# Mutating an antibody against a bacterial protein

The target is the bacterial Large polyvalent protein associated domain-containing protein.

Target sequence: MRLNVNPLESVGDVKFGMTREEVRSIFGDAEEFKKDPDDDITTDDFGFCHVFYDEDDRCEAVEIFDAEVFIDGKQVYPIDMEKVIELLPDLEEDDIGPISYERSIGIYAPDDEMESILFGRDGYYD

Starting antibody Fv, with VH and VL each numbered sequentially: VH: QVQLVQSGAEVKKPGASVKVSCKAFGYTSTDYTQHWVRQAPGQGLEWVGWINLDSGKTNYAQKFQGRVTMTRDTSISTAYMELSRLRSDDTAVYYCARGHTKIGPFIIWGQGTMVTVSS VL: DIQMTQSPSSVSASVGDRVTIACRASESILINLNWYQQRPGKAPQLLIYAAKYLQSGVPSRFSGSGSGTDFTLTINSLQPEDFATYYCQQTWDKTSTFGGGTKLEIK

A model of the two together, with the target as the first chain:
Amino acid sequence: MRLNVNPLESVGDVKFGMTREEVRSIFGDAEEFKKDPDDDITTDDFGFCHVFYDEDDRCEAVEIFDAEVFIDGKQVYPIDMEKVIELLPDLEEDDIGPISYERSIGIYAPDDEMESILFGRDGYYD
Amino acid sequence: QVQLVQSGAEVKKPGASVKVSCKAFGYTSTDYTQHWVRQAPGQGLEWVGWINLDSGKTNYAQKFQGRVTMTRDTSISTAYMELSRLRSDDTAVYYCARGHTKIGPFIIWGQGTMVTVSS
Amino acid sequence: DIQMTQSPSSVSASVGDRVTIACRASESILINLNWYQQRPGKAPQLLIYAAKYLQSGVPSRFSGSGSGTDFTLTINSLQPEDFATYYCQQTWDKTSTFGGGTKLEIK
């Protein structure tokens, strides 16, 4: 599966700010879960990705596990960590992987190997 | 790396109170929920409650209502659990736990604090 | 509170065996179930979240399945380090309850 991402705007045909129903109409059926029992807002599991929603039930982030992801025609996931750092120079080191605060891009790489990549709305990591 | 370090073992008499601390290292944000789980010797895991480190909101298991108080001091990245009116069946290892950013809960556990209640 | 029932309470098995552990919720929790491994004298460690997703660093011989009320943890080709106690936990209700545990013993 191939996904074109416009940072801060869209993941494939899903745009940040879409309702849960609009996201499901694009990505298909989802199973809901909570990352923490304290959460009031559930996460949608589509298998290849997880979609997170804000307090108004609108898409605020997409975390991708099983897809090839492209920004401006260049593959950014899955690839070597050295390559993604070269392609995305605004990544800053964080405790579980690098983050672009400006473009709301997060890489989960606890053992220096990419396990997922997250794209969020403007300000997601603020 | 995020790490949770708990205060040392405690020996208490019935009727006393105990306060266990859980300090986070690795510069993690405080907008997560900290859970407390206990385990009596030879027994299973028992959820005690949680505290949201940002808001201070709490939720306790029904059996601990009125005896447990969870607090936090965000300036030193520390959460606390205080259990009052101790009895011998409160003897257990008390763990703090929380999830890491954008992943399911309870992936980061403290080392545990043994609390022994005996006359 | 949502009650979680694990079975069996203990199981004896040999290295190389396949072991299956069950967990039942008193009401539907959808996929909101975690599995933990606890070795003697250690804090528990997360194995599986959302019923089926392996936590980072967990060997692929572990797998989880189920939704609603009935859930299963499977360990394929048991290794010596897998002899431990396993707990399920529901994460749907804010009071977050654990199952009673399953002790996996050698032989």

All structures and binding effects here are computational predictions, not experimental measurements.

## 1. VH T101Y

Consider VH T101Y, which is predicted to worsen binding. VH Thr101, in CDR-H3, only grazes target Lys35 and Ile96. The tyrosine variant cannot be placed reliably, so a poor fit for the rigid ring is only a guess. The starting antibody remains the working design.

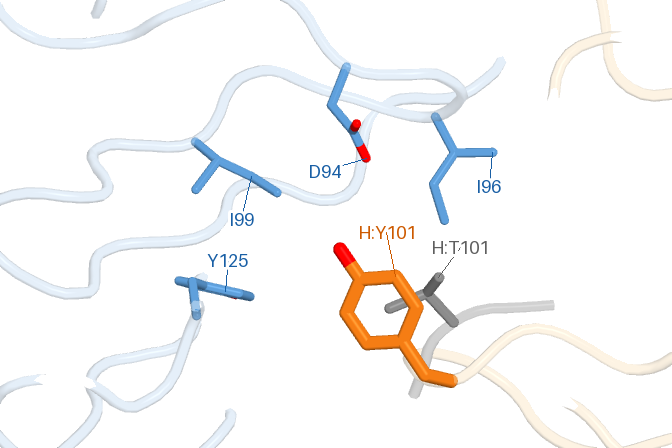
VH T101Y with target Asp94, Ile96, Ile99 and Tyr125, showing the old side chain in gray, the new in orange and the target's residues in blue. Throughout, dashed lines are the polar contacts of just the one model drawn; only those that persist from model to model count as bonds in the text.

## 2. VH K102V

For VH K102V, the predicted verdict is detrimental. VH Lys102, in CDR-H3, rests against target Tyr124. The variant's binding position is uncertain, but short, neutral valine may lack both the reach to that ring and a charge suited to this acidic target. Lysine stays.

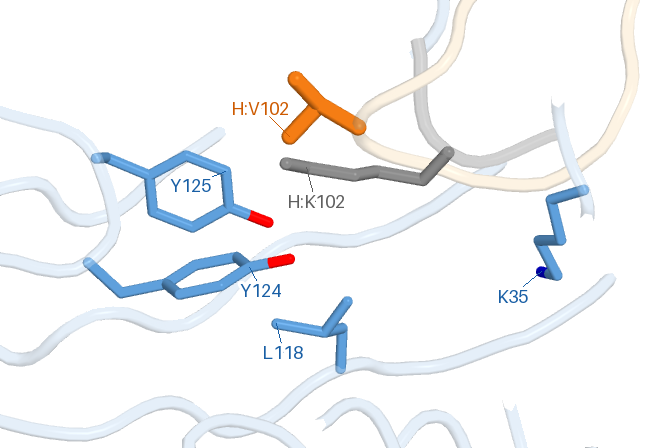
VH K102V with target Lys35, Leu118, Tyr124 and Tyr125.

## 3. VH I103L and VL N32H

With VH I103L and VL N32H together, modelled engagement of the target wanes. VH Ile103, in CDR-H3, lies against target Tyr108, while VL Asn32, in CDR-L1, touches target Phe33 and hydrogen-bonds to the backbone of target Lys34. The variant has no dependable structure, and this design cannot separate the mutations' effects. The pair is dropped.

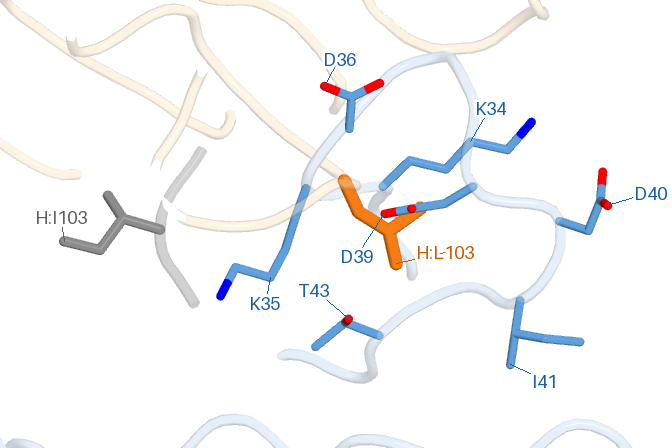
VH I103L, overlaid on the earlier design's pose, with target residues including Lys34, Lys35, Asp36 and Asp39.

## 4. VL I31L and VL N32S

Computed for VL I31L with VL N32S: much tighter binding. In CDR-L1, VL Leu31 keeps isoleucine's contacts with target Glu31 and Phe33, reaches target Asp45, and forms a backbone-to-backbone hydrogen bond with target Glu32. VL Ser32 gives up packing on target Phe33 but still bonds to the backbone of target Lys34.

Elsewhere, VH Lys102 meets target Tyr125, VL Tyr53 meets target His50, and VL Gln55 hydrogen-bonds to target Tyr108. The reshaped loop may sit closer to the target's strand, though neither mutation can take sole credit. Both enter the working design.

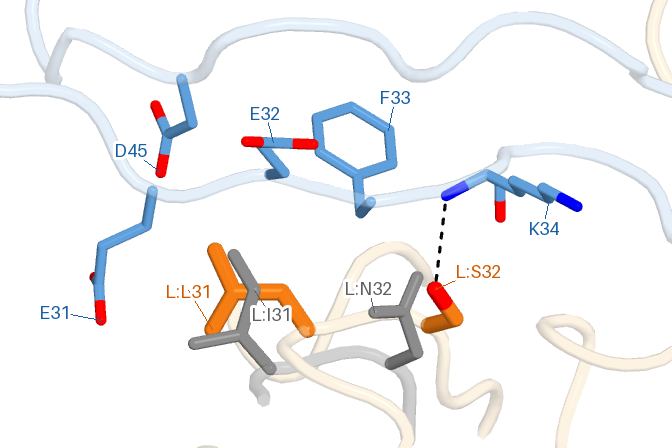
VL I31L and VL N32S with target Glu31, Glu32, Phe33, Lys34 and Asp45.

## 5. VH H35Y and VH G104E

Consider VH H35Y with VH G104E, which together leave predicted binding about the same. In CDR-H1, VH Tyr35 does what histidine did, hydrogen-bonding to target Asp36 and touching target Pro37. In CDR-H3, VH Glu104 replaces glycine's faint contacts with packing against target Glu63, Phe65 and Tyr108. Its backbone bonds to target Glu63, but its side chain brings a like charge close.

Other contacts come and go: VH Tyr32 gains target Asp95, for example, while VH Pro105 loses target Tyr108. The gains and costs may cancel, and neither mutation is kept.

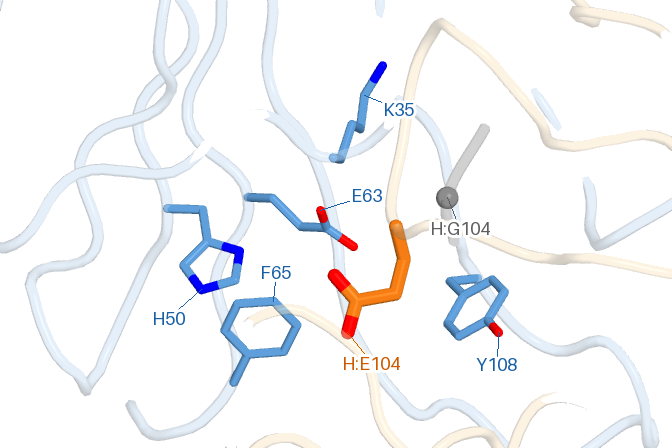
VH G104E with target Lys35, His50, Glu63, Phe65 and Tyr108.

## 6. VL T91R

The computed verdict on VL T91R is strongly detrimental. VL Thr91, in CDR-L3, hydrogen-bonds to the backbone of target Lys34 and nestles against target Asp36 and Pro37. No trustworthy arrangement emerges with arginine, which is probably too long for this spot despite the nearby acid. Threonine is retained.

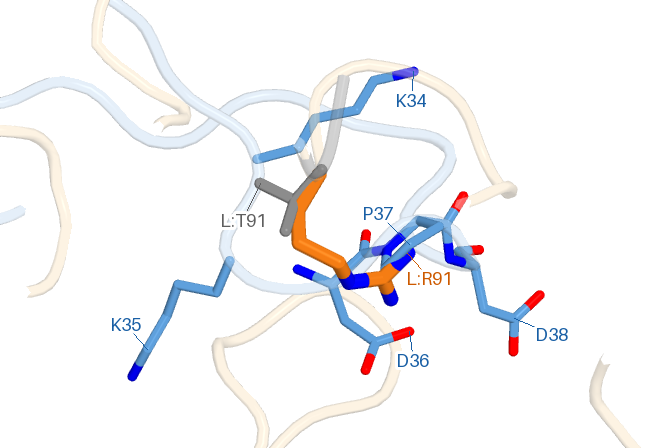
VL T91R, overlaid on the earlier design's pose, with target Lys34 through Asp38.

## 7. VH I103Y

Predicted engagement of the target weakens with VH I103Y. Tyrosine touches target Ile96, Ile99 and Tyr125, just as isoleucine does in the working design, and VH Thr33 even picks up target Asp36. These contacts do not explain the decline. The working design is unchanged.

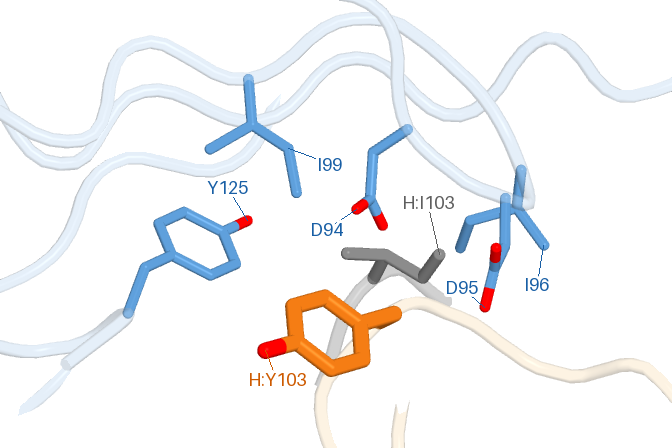
VH I103Y with target Asp94, Asp95, Ile96, Ile99 and Tyr125.

## 8. VL A50W

Computed for VL A50W: far weaker binding. VL Ala50, in CDR-L2, sits against target Phe33. The tryptophan variant's placement is unresolved, but where a methyl group already reaches the target, there may be little room for a large ring system. Alanine stays.

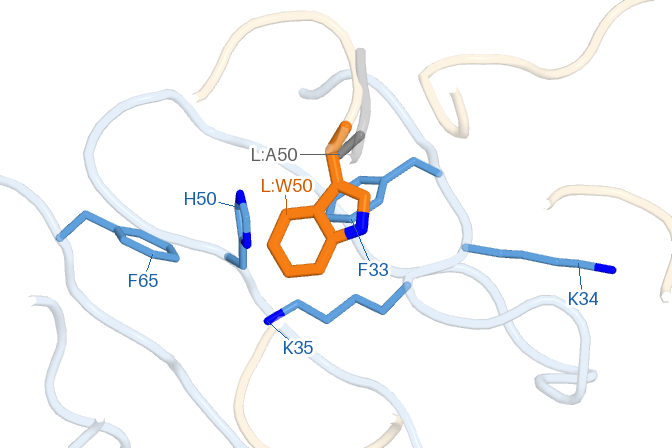
VL A50W with target Phe33, Lys34, Lys35, His50 and Phe65.

## 9. VL W92P

Consider VL W92P, which is expected to worsen binding greatly. VL Trp92, in CDR-L3, lies against target Lys34 and Thr42, and its backbone hydrogen-bonds to that lysine. The variant yields no reliable complex. Proline removes both the broad ring and the backbone NH while restricting the loop's shape, and any of these could matter. The mutation is set aside.

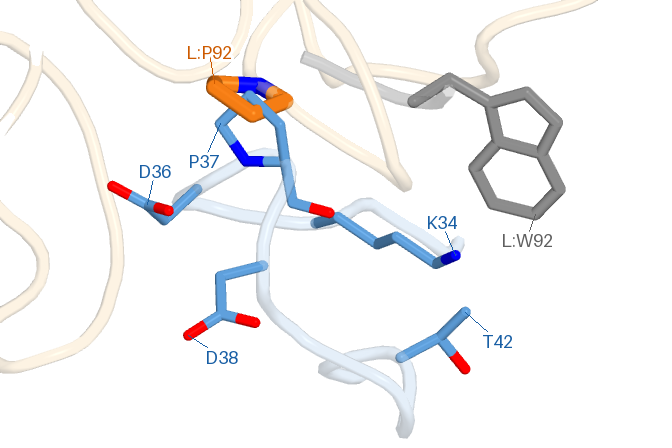
VL W92P, overlaid on the earlier design's pose, with target Lys34, Asp36, Pro37, Asp38 and Thr42.

## 10. VL S96N

For VL S96N, the modelled verdict is severely detrimental. VL Ser96, in CDR-L3, touches target Pro37. How the asparagine variant would sit is unclear, but its larger side chain may crowd that proline, which VH His35 and VL Thr91 also contact. The working design keeps serine.

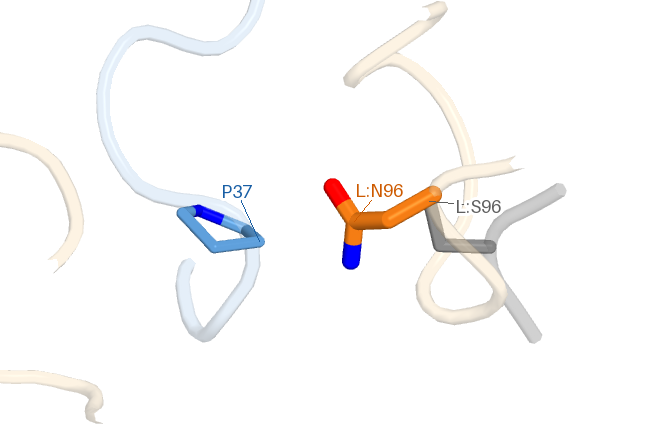
VL S96N with target Pro37.

## 11. VH T101K

With VH T101K, predicted engagement of the target intensifies. Where threonine only brushes target Lys35, VH Lys101 forms salt bridges with target Asp38 and Asp39. The backbones of VH His100 and Lys102 gain hydrogen bonds to target Lys35 and Tyr125, respectively, although VH Ile103 loses touch with target Ile99.

A flexible, positive side chain plausibly suits this acidic loop in a way that neutral threonine and tyrosine cannot. The mutation joins the working design.

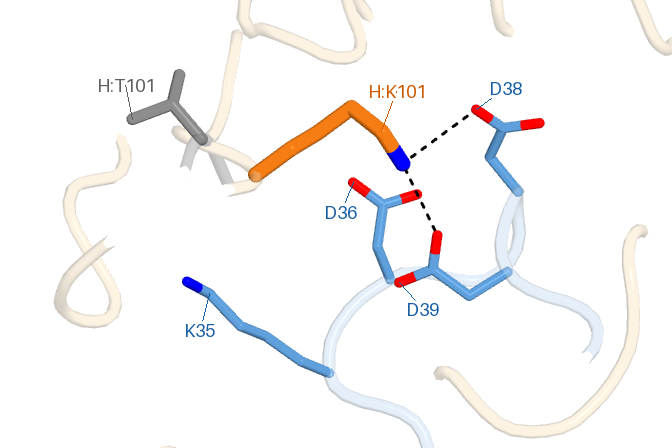
VH T101K with target Lys35, Asp36, Asp38 and Asp39.

## 12. VH I103L

Computed for VH I103L alone: tighter binding. Leucine keeps isoleucine's current contacts with target Ile96, Gly106, Ile107 and Tyr108, and trades target Leu118 for Ile99. Branching farther from the backbone may fit this hydrophobic patch better, even though VL Ser56 loses contact with target Pro110 and Asp111.

The mutation is carried forward. It casts suspicion on VL N32H in design 3, although the antibody has changed since then.

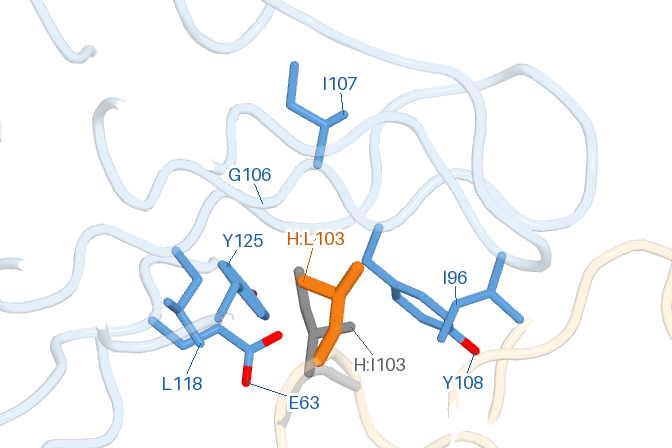
VH I103L with target residues including Ile96, Gly106, Ile107, Tyr108 and Leu118.

## 13. VH L103P and VL W92Q

Consider VH L103P with VL W92Q, a pair predicted to worsen binding. VH Pro103 keeps target Tyr108 but exchanges the rest of leucine's contacts for target Glu63 and Leu118. VL Gln92 makes a backbone hydrogen bond to target Lys34 but lacks tryptophan's packing on target Lys34 and Thr42.

VH Lys101 also loses its salt bridge to target Asp39, and its neighbors lose hydrogen bonds, suggesting that CDR-H3 shifts. Either mutation could be responsible, and neither is kept.

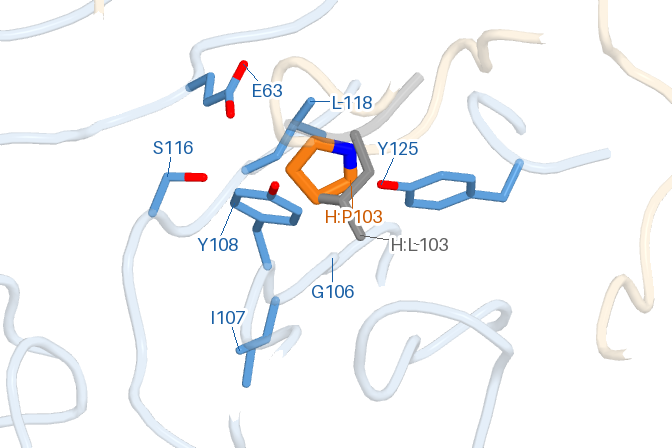
VH L103P with target residues including Glu63, Gly106, Ile107, Tyr108 and Leu118.

## 14. VL A50F

The predicted verdict on VL A50F is strongly detrimental. Phenylalanine keeps alanine's contact with target Phe33 and adds target Lys35 and His50, but VL Leu31 loses its backbone hydrogen bond with target Glu32. The ring may wedge CDR-L1 away from the strand, a crowding effect that would also fit the tryptophan result. Alanine remains.

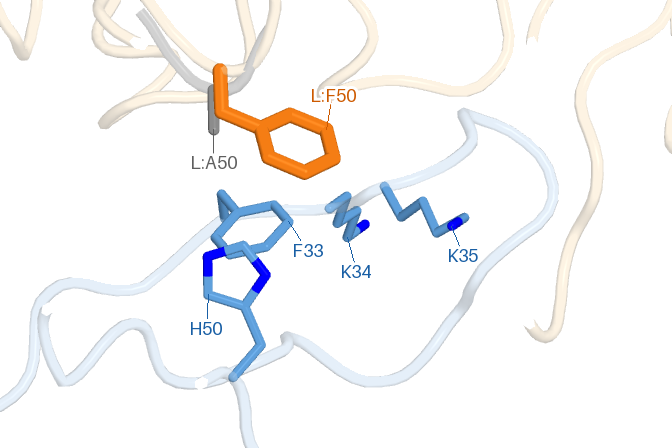
VL A50F with target Phe33, Lys34, Lys35 and His50.

## The resulting antibody

Design 12 is the best overall and is predicted to bind far better than the start. It carries VH T101K, VH I103L, VL I31L and VL N32S.

Final sequence: VH: QVQLVQSGAEVKKPGASVKVSCKAFGYTSTDYTQHWVRQAPGQGLEWVGWINLDSGKTNYAQKFQGRVTMTRDTSISTAYMELSRLRSDDTAVYYCARGHKKLGPFIIWGQGTMVTVSS VL: DIQMTQSPSSVSASVGDRVTIACRASESILLSLNWYQQRPGKAPQLLIYAAKYLQSGVPSRFSGSGSGTDFTLTINSLQPEDFATYYCQQTWDKTSTFGGGTKLEIK

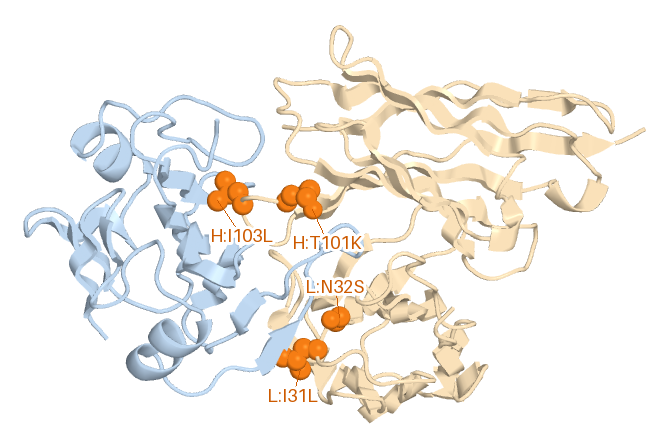
The whole final complex, with the target in pale blue, the antibody in pale orange and side chains that differ from the start as orange spheres.

## What this target wants from a binder

In CDR-H3, the predictions favor lysine at VH 101 to pair with target Asp38 and Asp39, and lysine at VH 102 to lie along target Tyr124 and Tyr125. At VH 103, they favor leucine over isoleucine for the hydrophobic patch around target Ile96 and Tyr108.

Along target Glu31 to Pro37, they favor a close fit with hydrogen bonds to the target's backbone. VL Leu31 and Ser32, tested only together, supply this alongside the small side chains of VL Ala50, Thr91 and Ser96, while VL Trp92 offers a broad face to target Lys34 and Thr42.

The predictions argue most strongly against aromatic rings at VL 50, arginine at VL 91, proline at VL 92 and asparagine at VL 96. They also disfavor tyrosine at VH 101 or 103 and valine at VH 102. Where a small VL residue already rests against the target, they favor keeping it small, even if a larger one would touch more.